# Fitting an antibody to a DUF433 protein

How do you hold a surface where greasy side chains sit among charges? Covering hydrophobic groups pays, but stripping water from a charge or a backbone amide costs energy unless the binder supplies a partner. That was the problem posed by our target, a bacterial DUF433 domain-containing protein.

The target: MAKYSPLINVSPETMSGVPVFSGTRVPIQTLFDYLKAGESIDDFLEGFPTVTREQVISLLAEFEKELIDRVA

The starting antibody Fv: VH: EVQLVQSGAEVKKPGSSVKVSCKASGGTFSKLIISWVRQAPGQGLEWMGVIFVLGGTTNYAQKFQGRVTITADESTSTAYMELSSLRSEDTAVYYCARGDLGDSPPEYWGQGTLVTVSS VL: NFMLTQPHSVSESPGKTVTISCTRSSGSIGSNPVQWYQQRPGSAPTTVIYEDDKRPSGVPDRFSGSIDSSSNSASLTISGLKTEDEADYYCQSFDRSTSHDVFGGGTKLTVL

Computed backbone of the complex, before any changes:
Amino acid sequence: MAKYSPLINVSPETMSGVPVFSGTRVPIQTLFDYLKAGESIDDFLEGFPTVTREQVISLLAEFEKELIDRVA
Amino acid sequence: EVQLVQSGAEVKKPGSSVKVSCKASGGTFSKLIISWVRQAPGQGLEWMGVIFVLGGTTNYAQKFQGRVTITADESTSTAYMELSSLRSEDTAVYYCARGDLGDSPPEYWGQGTLVTVSS
Amino acid sequence: NFMLTQPHSVSESPGKTVTISCTRSSGSIGSNPVQWYQQRPGSAPTTVIYEDDKRPSGVPDRFSGSIDSSSNSASLTISGLKTEDEADYYCQSFDRSTSHDVFGGGTKLTVL
Repeated sequence: MAKYSPLINVSPETMSGVPVFSGTRVPIQTLFDYLKAGESIDDFLEGFPTVTREQVISLLAEFEKELIDRVA
Repeated sequence: EVQLVQSGAEVKKPGSSVKVSCKASGGTFSKLIISWVRQAPGQGLEWMGVIFVLGGTTNYAQKFQGRVTITADESTSTAYMELSSLRSEDTAVYYCARGDLGDSPPEYWGQGTLVTVSS
Repeated sequence: NFMLTQPHSVSESPGKTVTISCTRSSGSIGSNPVQWYQQRPGSAPTTVIYEDDKRPSGVPDRFSGSIDSSSNSASLTISGLKTEDEADYYCQSFDRSTSHDVFGGGTKLTVL
């Protein structure tokens, strides 16, 4: 059963339910879009200063753990 | 210099669609976050939605979900807002806006585009 | 999923001070920064206050912003009121629960 991390906020009221970093308007998808375009985490944080490095690293660590746990 | 230039006024019939353009200059377009806000005559500002240009992720106000589509074209540095199934209450001035930093609140506003919906 | 409520109109004489309130309906006003926009007739909005109490370059220091936790409100204060300050004023904040921008209903300032 998937639950949203405290690092992520998804609102049912939007009907889009776009997951964002908690306390920001920045979509989780935007981090991945930056990384896929070849941008660094530092470049991302510079463009989105309301997001903390801790949020990004913790999100990636949780995603890594879930992926590894699912395969195992 | 930062500038947002919008397309000209439009007159539309109920049931049709309108697509308003917003050409951005200044900064790197792919890194822009562009919001759309409308204002009916004599009324206040109403947030419609936002696009994160890089990747095209959008977030729409519930009121417009299903009728609004916000897009961006990196090759022309232009964002678009399309509103479908128009009604007379959609008559408004439509603004695009952006902030200085990626997720900052709107600071630079386009000049506005009047869309009139009448039979 | 909160609203920002502003008085419909306020008026005051030149040289005096006016305060425009912006009350948040649920959740703390302090949880997200508040912006204030000025809109003159026929023009796009312009920022007069951002991040609660900061002025953009070119905005006179007679414009100030503040937060009052006890009334759960933000305020825009304009001292030394001038006739060119006659405009509509909107507060704005971010709603974390919806990830949307929320605007107040707007306040018409009349300078008598």

Nothing here was measured; every structure and every effect was predicted. H: and L: mark the antibody's heavy and light chains, target residues carry no prefix, and numbering runs sequentially along each chain.

At the start, H:F52 lay against R25, V26, P27 and F48, and H:D103 hydrogen-bonded to T50. Salt bridges joined H:K31 to E39 and L:D101 to R25. Each design was compared with the best so far, the parent sequence, and only improvements were carried forward.

## H:D103H + L:S99W

The calculation disfavored H:D103H + L:S99W. The CDR-H3 aspartate had nestled among R25, V26 and F48 while bonding to T50, whereas the CDR-L3 serine had only grazed V20 and T24. The variant could not be placed reliably, and neither substitution could be singled out.

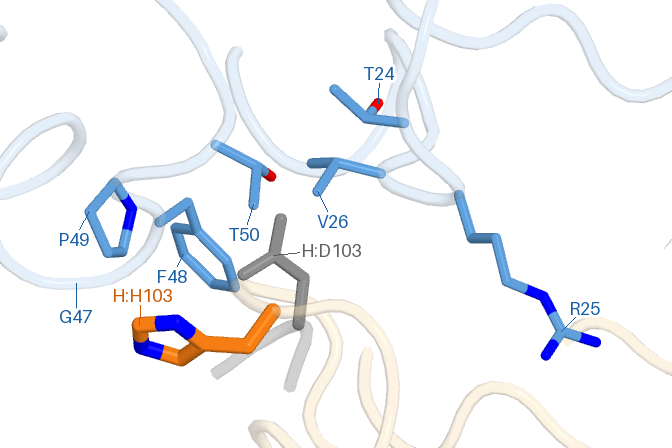
H:D103H near R25, F48 and T50, with the old side chain gray, the new one orange and target residues blue. Only one of the repeated predictions is pictured each time, with dashes for its possible hydrogen bonds; the text follows the consensus of the predictions, so the two can differ.

## H:G55A + L:D101S

H:G55A + L:D101S scored far below the parent sequence. The CDR-H2 glycine had merely brushed D33, but the CDR-L3 aspartate had paired with R25. Losing that charge was a plausible cause, though no trustworthy structure emerged to check it.

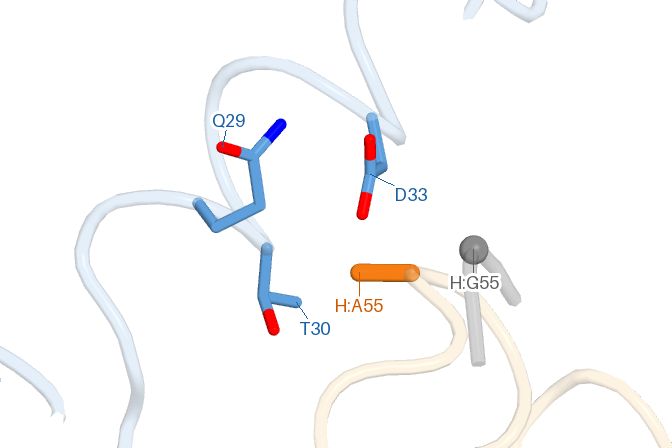
H:G55A near Q29, T30 and D33, with the variant laid onto the earlier design's pose.

## H:L101S + L:R96S

With H:L101S + L:R96S, the modelled interaction got stronger, and both were kept. In CDR-H3, H:S101 gave up leucine's contact with P49. In CDR-L3, L:S96 retained a backbone hydrogen bond to N9 but no longer rested on G23. These losses did not explain the gain.

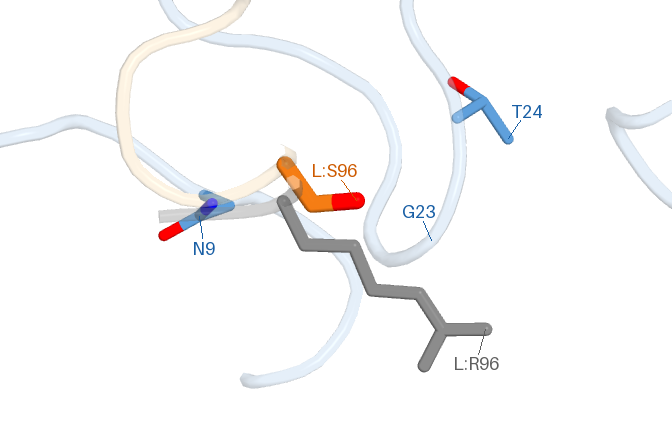
L:R96S beside N9, G23 and T24.

## L:S99H

L:S99H was expected to hurt. Serine had scarcely reached V20, and histidine settled against both S11 and V20, but the bond from L:S96 to N9 disappeared. The added packing may not have repaid that loss.

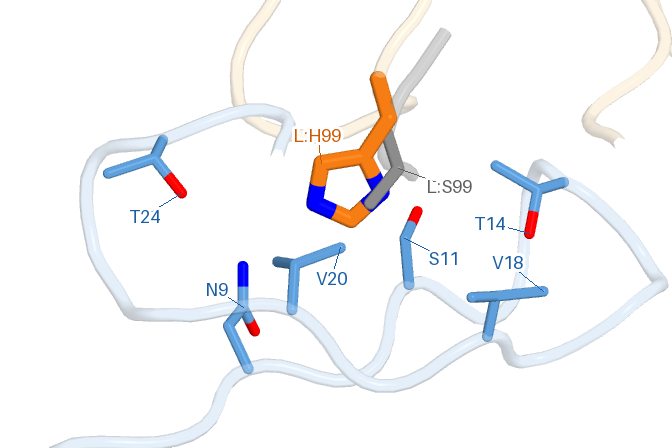
L:S99H with N9, S11 and V20.

## H:K31Q

H:K31Q was predicted to destabilize the complex. This CDR-H1 lysine had leaned on Y34 and paired with E39. The variant's placement was uncertain, but glutamine cannot form a salt bridge, which suggested that the charge mattered.

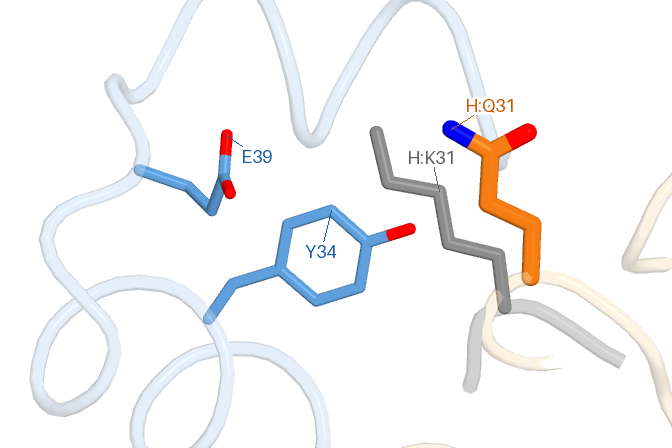
H:K31Q beside Y34 and E39.

## H:L54M + H:T57L

H:L54M + H:T57L scored about level with the parent sequence and was set aside. In CDR-H2, methionine kept Y34 and traded A37 for D33 and E39, while H:L57 added Q29 to the existing P27 contact. Meanwhile H:F52 lost V26 and F48, perhaps cancelling those gains.

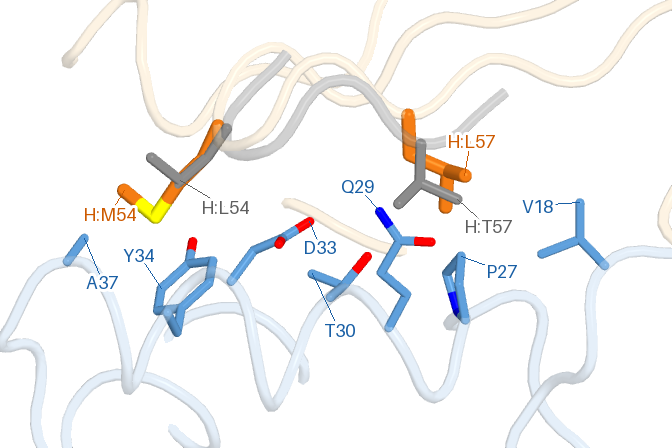
H:L54M + H:T57L near P27, Q29, D33 and Y34.

## H:F52S + H:D103T + L:F94S + L:D101Y

The calculation strongly disfavored H:F52S + H:D103T + L:F94S + L:D101Y and gave no dependable geometry. Gone were the ring against V26, P27 and F48, the ring against T24 and R25, and the carboxylates serving T50 and R25. That probably dismantled too much of the interface's center.

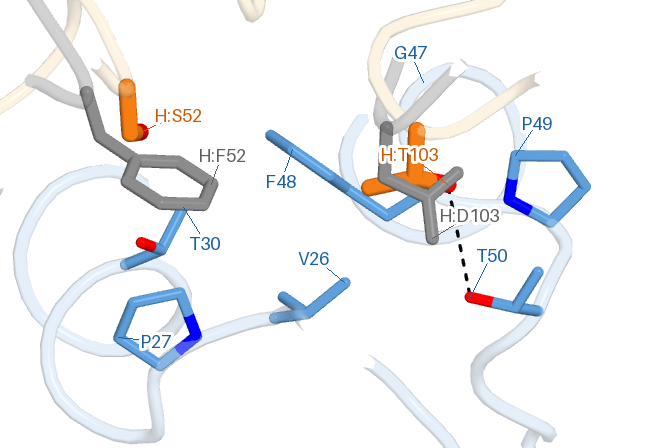
H:D103T + H:F52S around V26, P27, F48 and T50.

## H:K31F + H:I33K

The modelled interaction got much weaker with H:K31F + H:I33K. The first removed the partner of E39, and the second put a charge where isoleucine had touched the F48 ring. Either could have been costly, but no reliable model showed the new contacts.

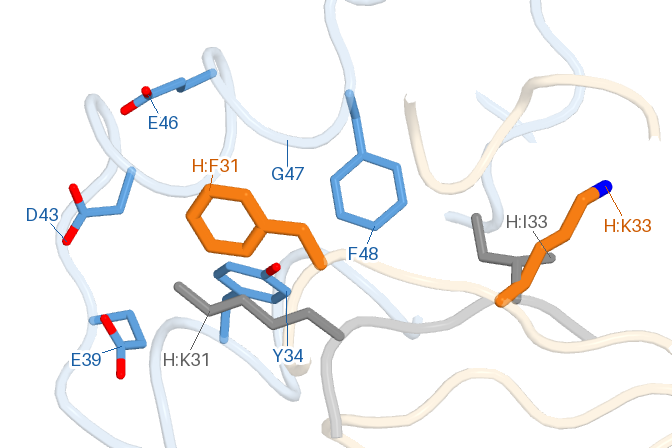
H:K31F + H:I33K near Y34, E39 and F48.

## H:F52Y + H:T57L + L:S96E + L:D101E

H:F52Y + H:T57L + L:S96E + L:D101E was predicted to stabilize the complex and became the parent sequence. Tyrosine kept P27 and exchanged packing against V26 and F48 for a hydrogen bond to the R25 backbone. H:L57 again reached Q29, and L:E101 preserved the R25 salt bridge.

Where serine had offered only its backbone to N9, L:E96 hydrogen-bonded to N9 and the G23 backbone and lay against V20. H:D103 also gained bonds to R25 and T50. Better pairing of polar groups may have driven the gain, although the credit could not be divided.

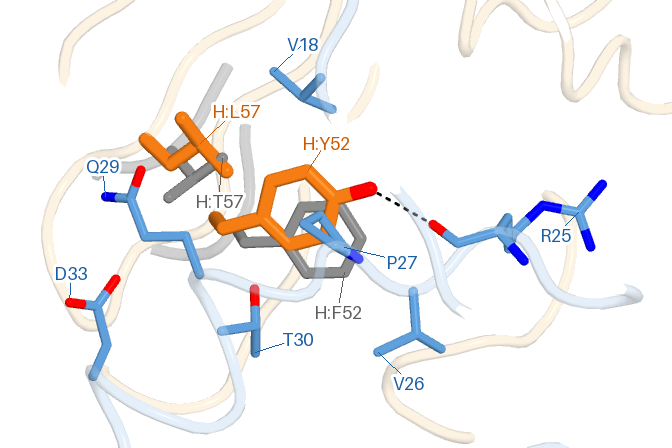
H:F52Y + H:T57L with R25, P27 and Q29.

## L:F94Y + L:E101G

L:F94Y + L:E101G was expected to hurt badly. Tyrosine still met R25, though no longer T24, and glycine abolished the salt bridge. The antibody shifted, losing the bonds from H:Y52 to R25 and from L:E96 to N9. Again the missing acid was a suspect, and again it had not been removed alone.

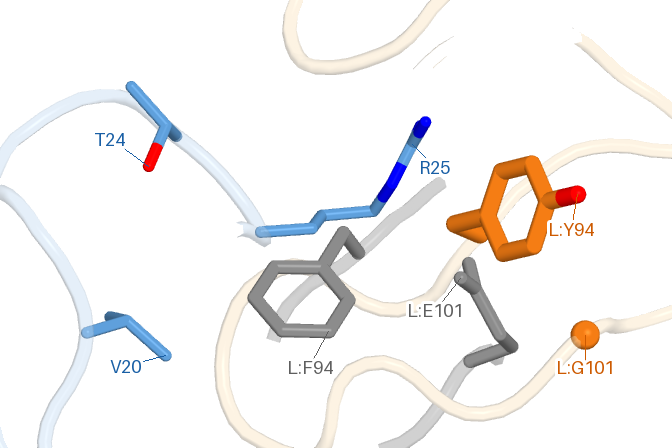
L:F94Y + L:E101G beside V20, T24 and R25.

## H:L54F + L:E101D

H:L54F + L:E101D left the modelled interaction essentially unchanged, so neither was kept. Phenylalanine added D33 and E39 to leucine's contacts with Y34 and A37, and the shorter acid still reached R25. However, H:K31 lost both Y34 and E39, so the ring may have gained ground at its neighbor's expense.

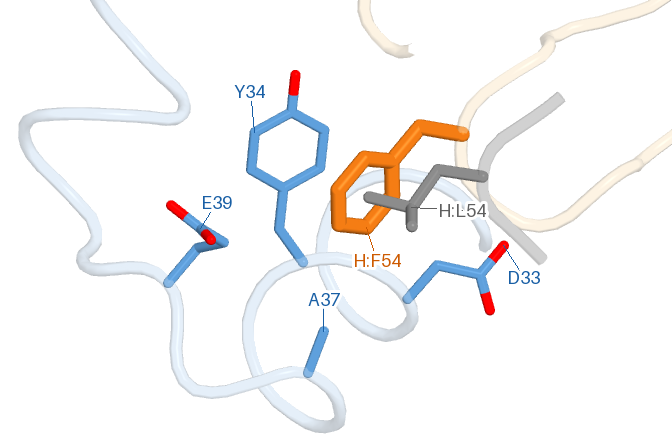
H:L54F among D33, Y34, A37 and E39.

## H:D103F

H:D103F scored below the parent sequence. Aspartate had fitted against V26, F48 and P49 and bonded to both the side chain and backbone of T50. Phenylalanine only skimmed R25. Despite its hydrophobic neighbors, this spot seemed to need a compact hydrogen-bond acceptor.

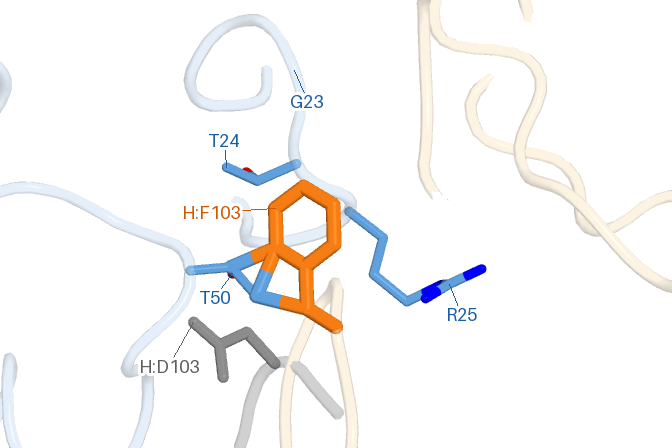
H:D103F near R25 and T50, with the old binder laid onto the new pose.

## L:S99H

In this newer background, L:S99H was neither favored nor disfavored, and serine stayed. Serine had bonded to the V18 backbone; histidine rested on V18 and bonded to the R25 backbone instead. H:Y52 lost its own bond to that backbone and L:E96 its bond to N9, so the trade looked roughly even.

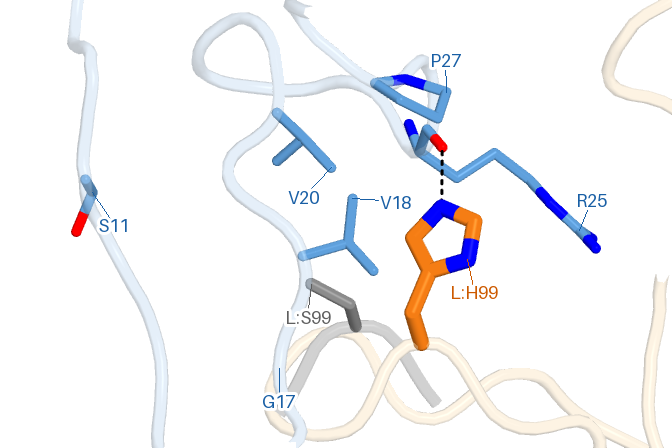
L:S99H with V18, V20 and R25.

## H:L54M + L:S99G

The calculation favored H:L54M + L:S99G, and both went forward. Flexible methionine added D33 and E39 to Y34 and A37 without displacing H:K31. Glycine gave up serine's bond to V18, but neighboring L:T98 formed a backbone-to-backbone bond there, perhaps because the loop could bend more freely. Methionine had earlier appeared in a neutral pair, and its own contribution remained unclear.

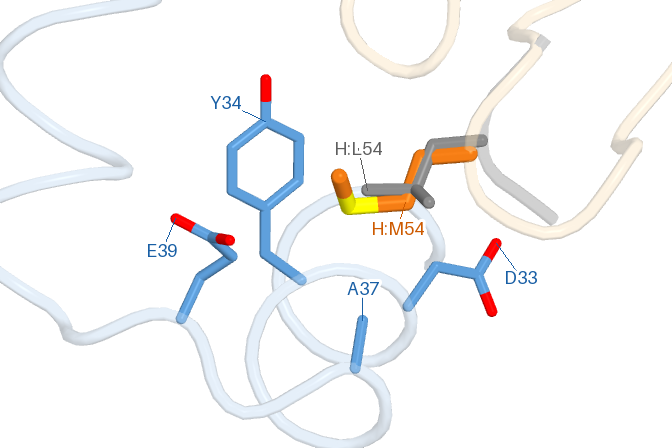
H:L54M among D33, Y34, A37 and E39.

## L:E96S

With L:E96S, the modelled interaction got weaker. Glutamate had hydrogen-bonded to N9 and the G23 backbone, whereas serine hardly reached N9 or V20. This reversal isolated one member of the earlier successful quartet and suggested that glutamate's reach and carboxylate were useful.

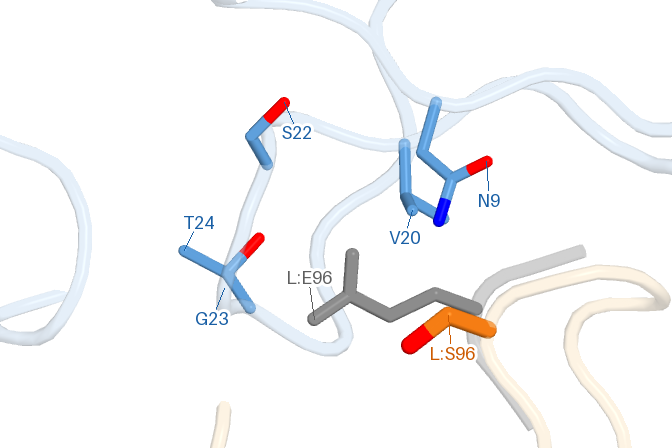
L:E96S near N9, V20 and G23.

## H:I33V

H:I33V scored above the parent sequence and was adopted. Valine, one carbon smaller, still touched F48. Elsewhere H:S101 gained P49, while H:M54 lost A37 and L:F94 lost V20. The smaller side chain may have let CDR-H3 settle, but the contacts gave no clear explanation.

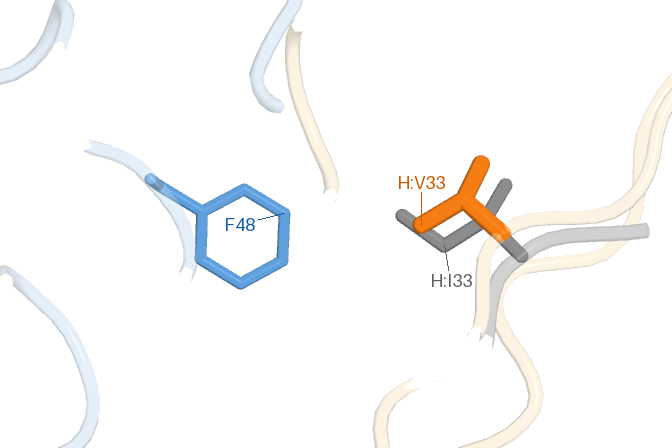
H:I33V beside F48.

## L:G99H

L:G99H made little predicted difference and was not retained. Glycine had held no lasting contact, while histidine lay against R25 and bonded to its backbone. Once more H:Y52 lost its bond there, as though the two competed for one partner.

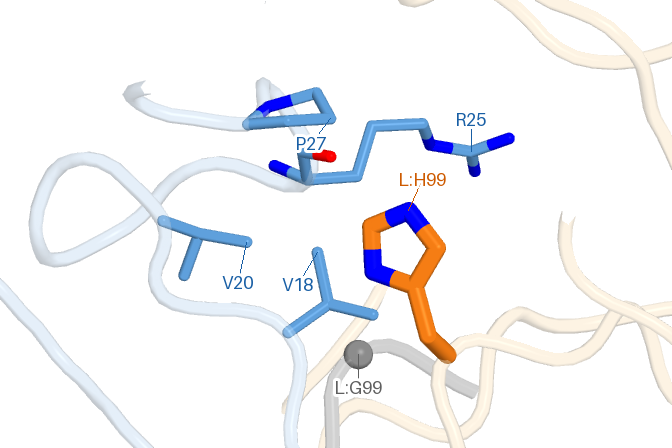
L:G99H with V18, V20, R25 and P27.

## H:K31Q + H:Y52F + H:G102Q + L:F94L

H:K31Q + H:Y52F + H:G102Q + L:F94L was predicted to destabilize the complex severely. In a shifted pose, H:Q102 kept glycine's backbone bond to G47 and added a hydrogen bond to Y34, and L:L94 still met R25. But H:Q31 lacked the E39 salt bridge, and H:F52, now against M15, P27 and F48, lacked the R25 bond. The new contacts apparently could not replace the old.

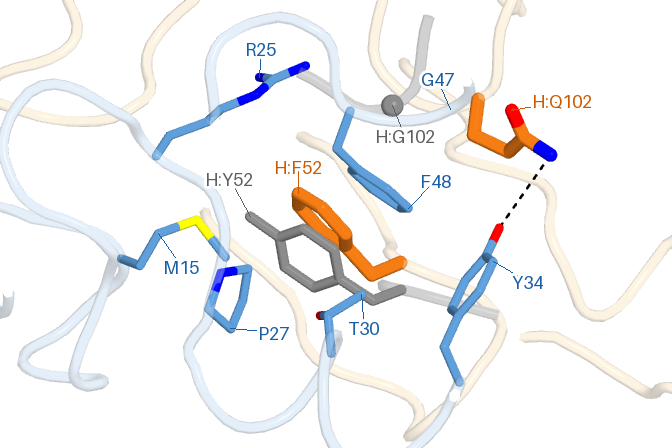
H:Y52F + H:G102Q around M15, R25, Y34, G47 and F48.

## What this target wanted

The best design was the one that added H:I33V, and it scored far above the start. It carried H:I33V + H:F52Y + H:L54M + H:T57L + H:L101S + L:R96E + L:S99G + L:D101E.

Its sequence: VH: EVQLVQSGAEVKKPGSSVKVSCKASGGTFSKLVISWVRQAPGQGLEWMGVIYVMGGLTNYAQKFQGRVTITADESTSTAYMELSSLRSEDTAVYYCARGDSGDSPPEYWGQGTLVTVSS VL: NFMLTQPHSVSESPGKTVTISCTRSSGSIGSNPVQWYQQRPGSAPTTVIYEDDKRPSGVPDRFSGSIDSSSNSASLTISGLKTEDEADYYCQSFDESTGHEVFGGGTKLTVL

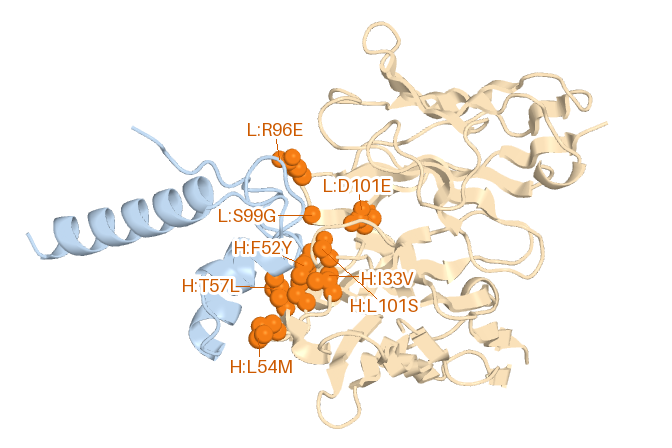
The whole final complex, with the target pale blue, the binder pale orange and side chains that differ from the start as orange spheres.

So what should we take away? The predictions favored a partner for each of two target charges: H:K31 for E39, and either acid at L:101 for R25. They also favored well-placed hydrogen bonds, from compact H:D103 to T50 and from the longer L:E96 to G23. Single substitutions supported H:K31, H:D103 and L:E96, while the case for L:101, and for H:Y52 at the R25 backbone, rested on combinations.

Around these polar anchors, the favored design used moderate hydrophobic packing: small H:V33 on F48, H:M54 on Y34, H:L57 on P27 and L:F94 along R25. H:G102 held G47 through its backbone.

The predictions argued against removing either salt bridge, putting a ring at H:103 or, less certainly, placing a charge at H:33. Extra bulk at L:99 never brought a predicted gain, and new contacts often failed to pay when they cost a neighbor its bond.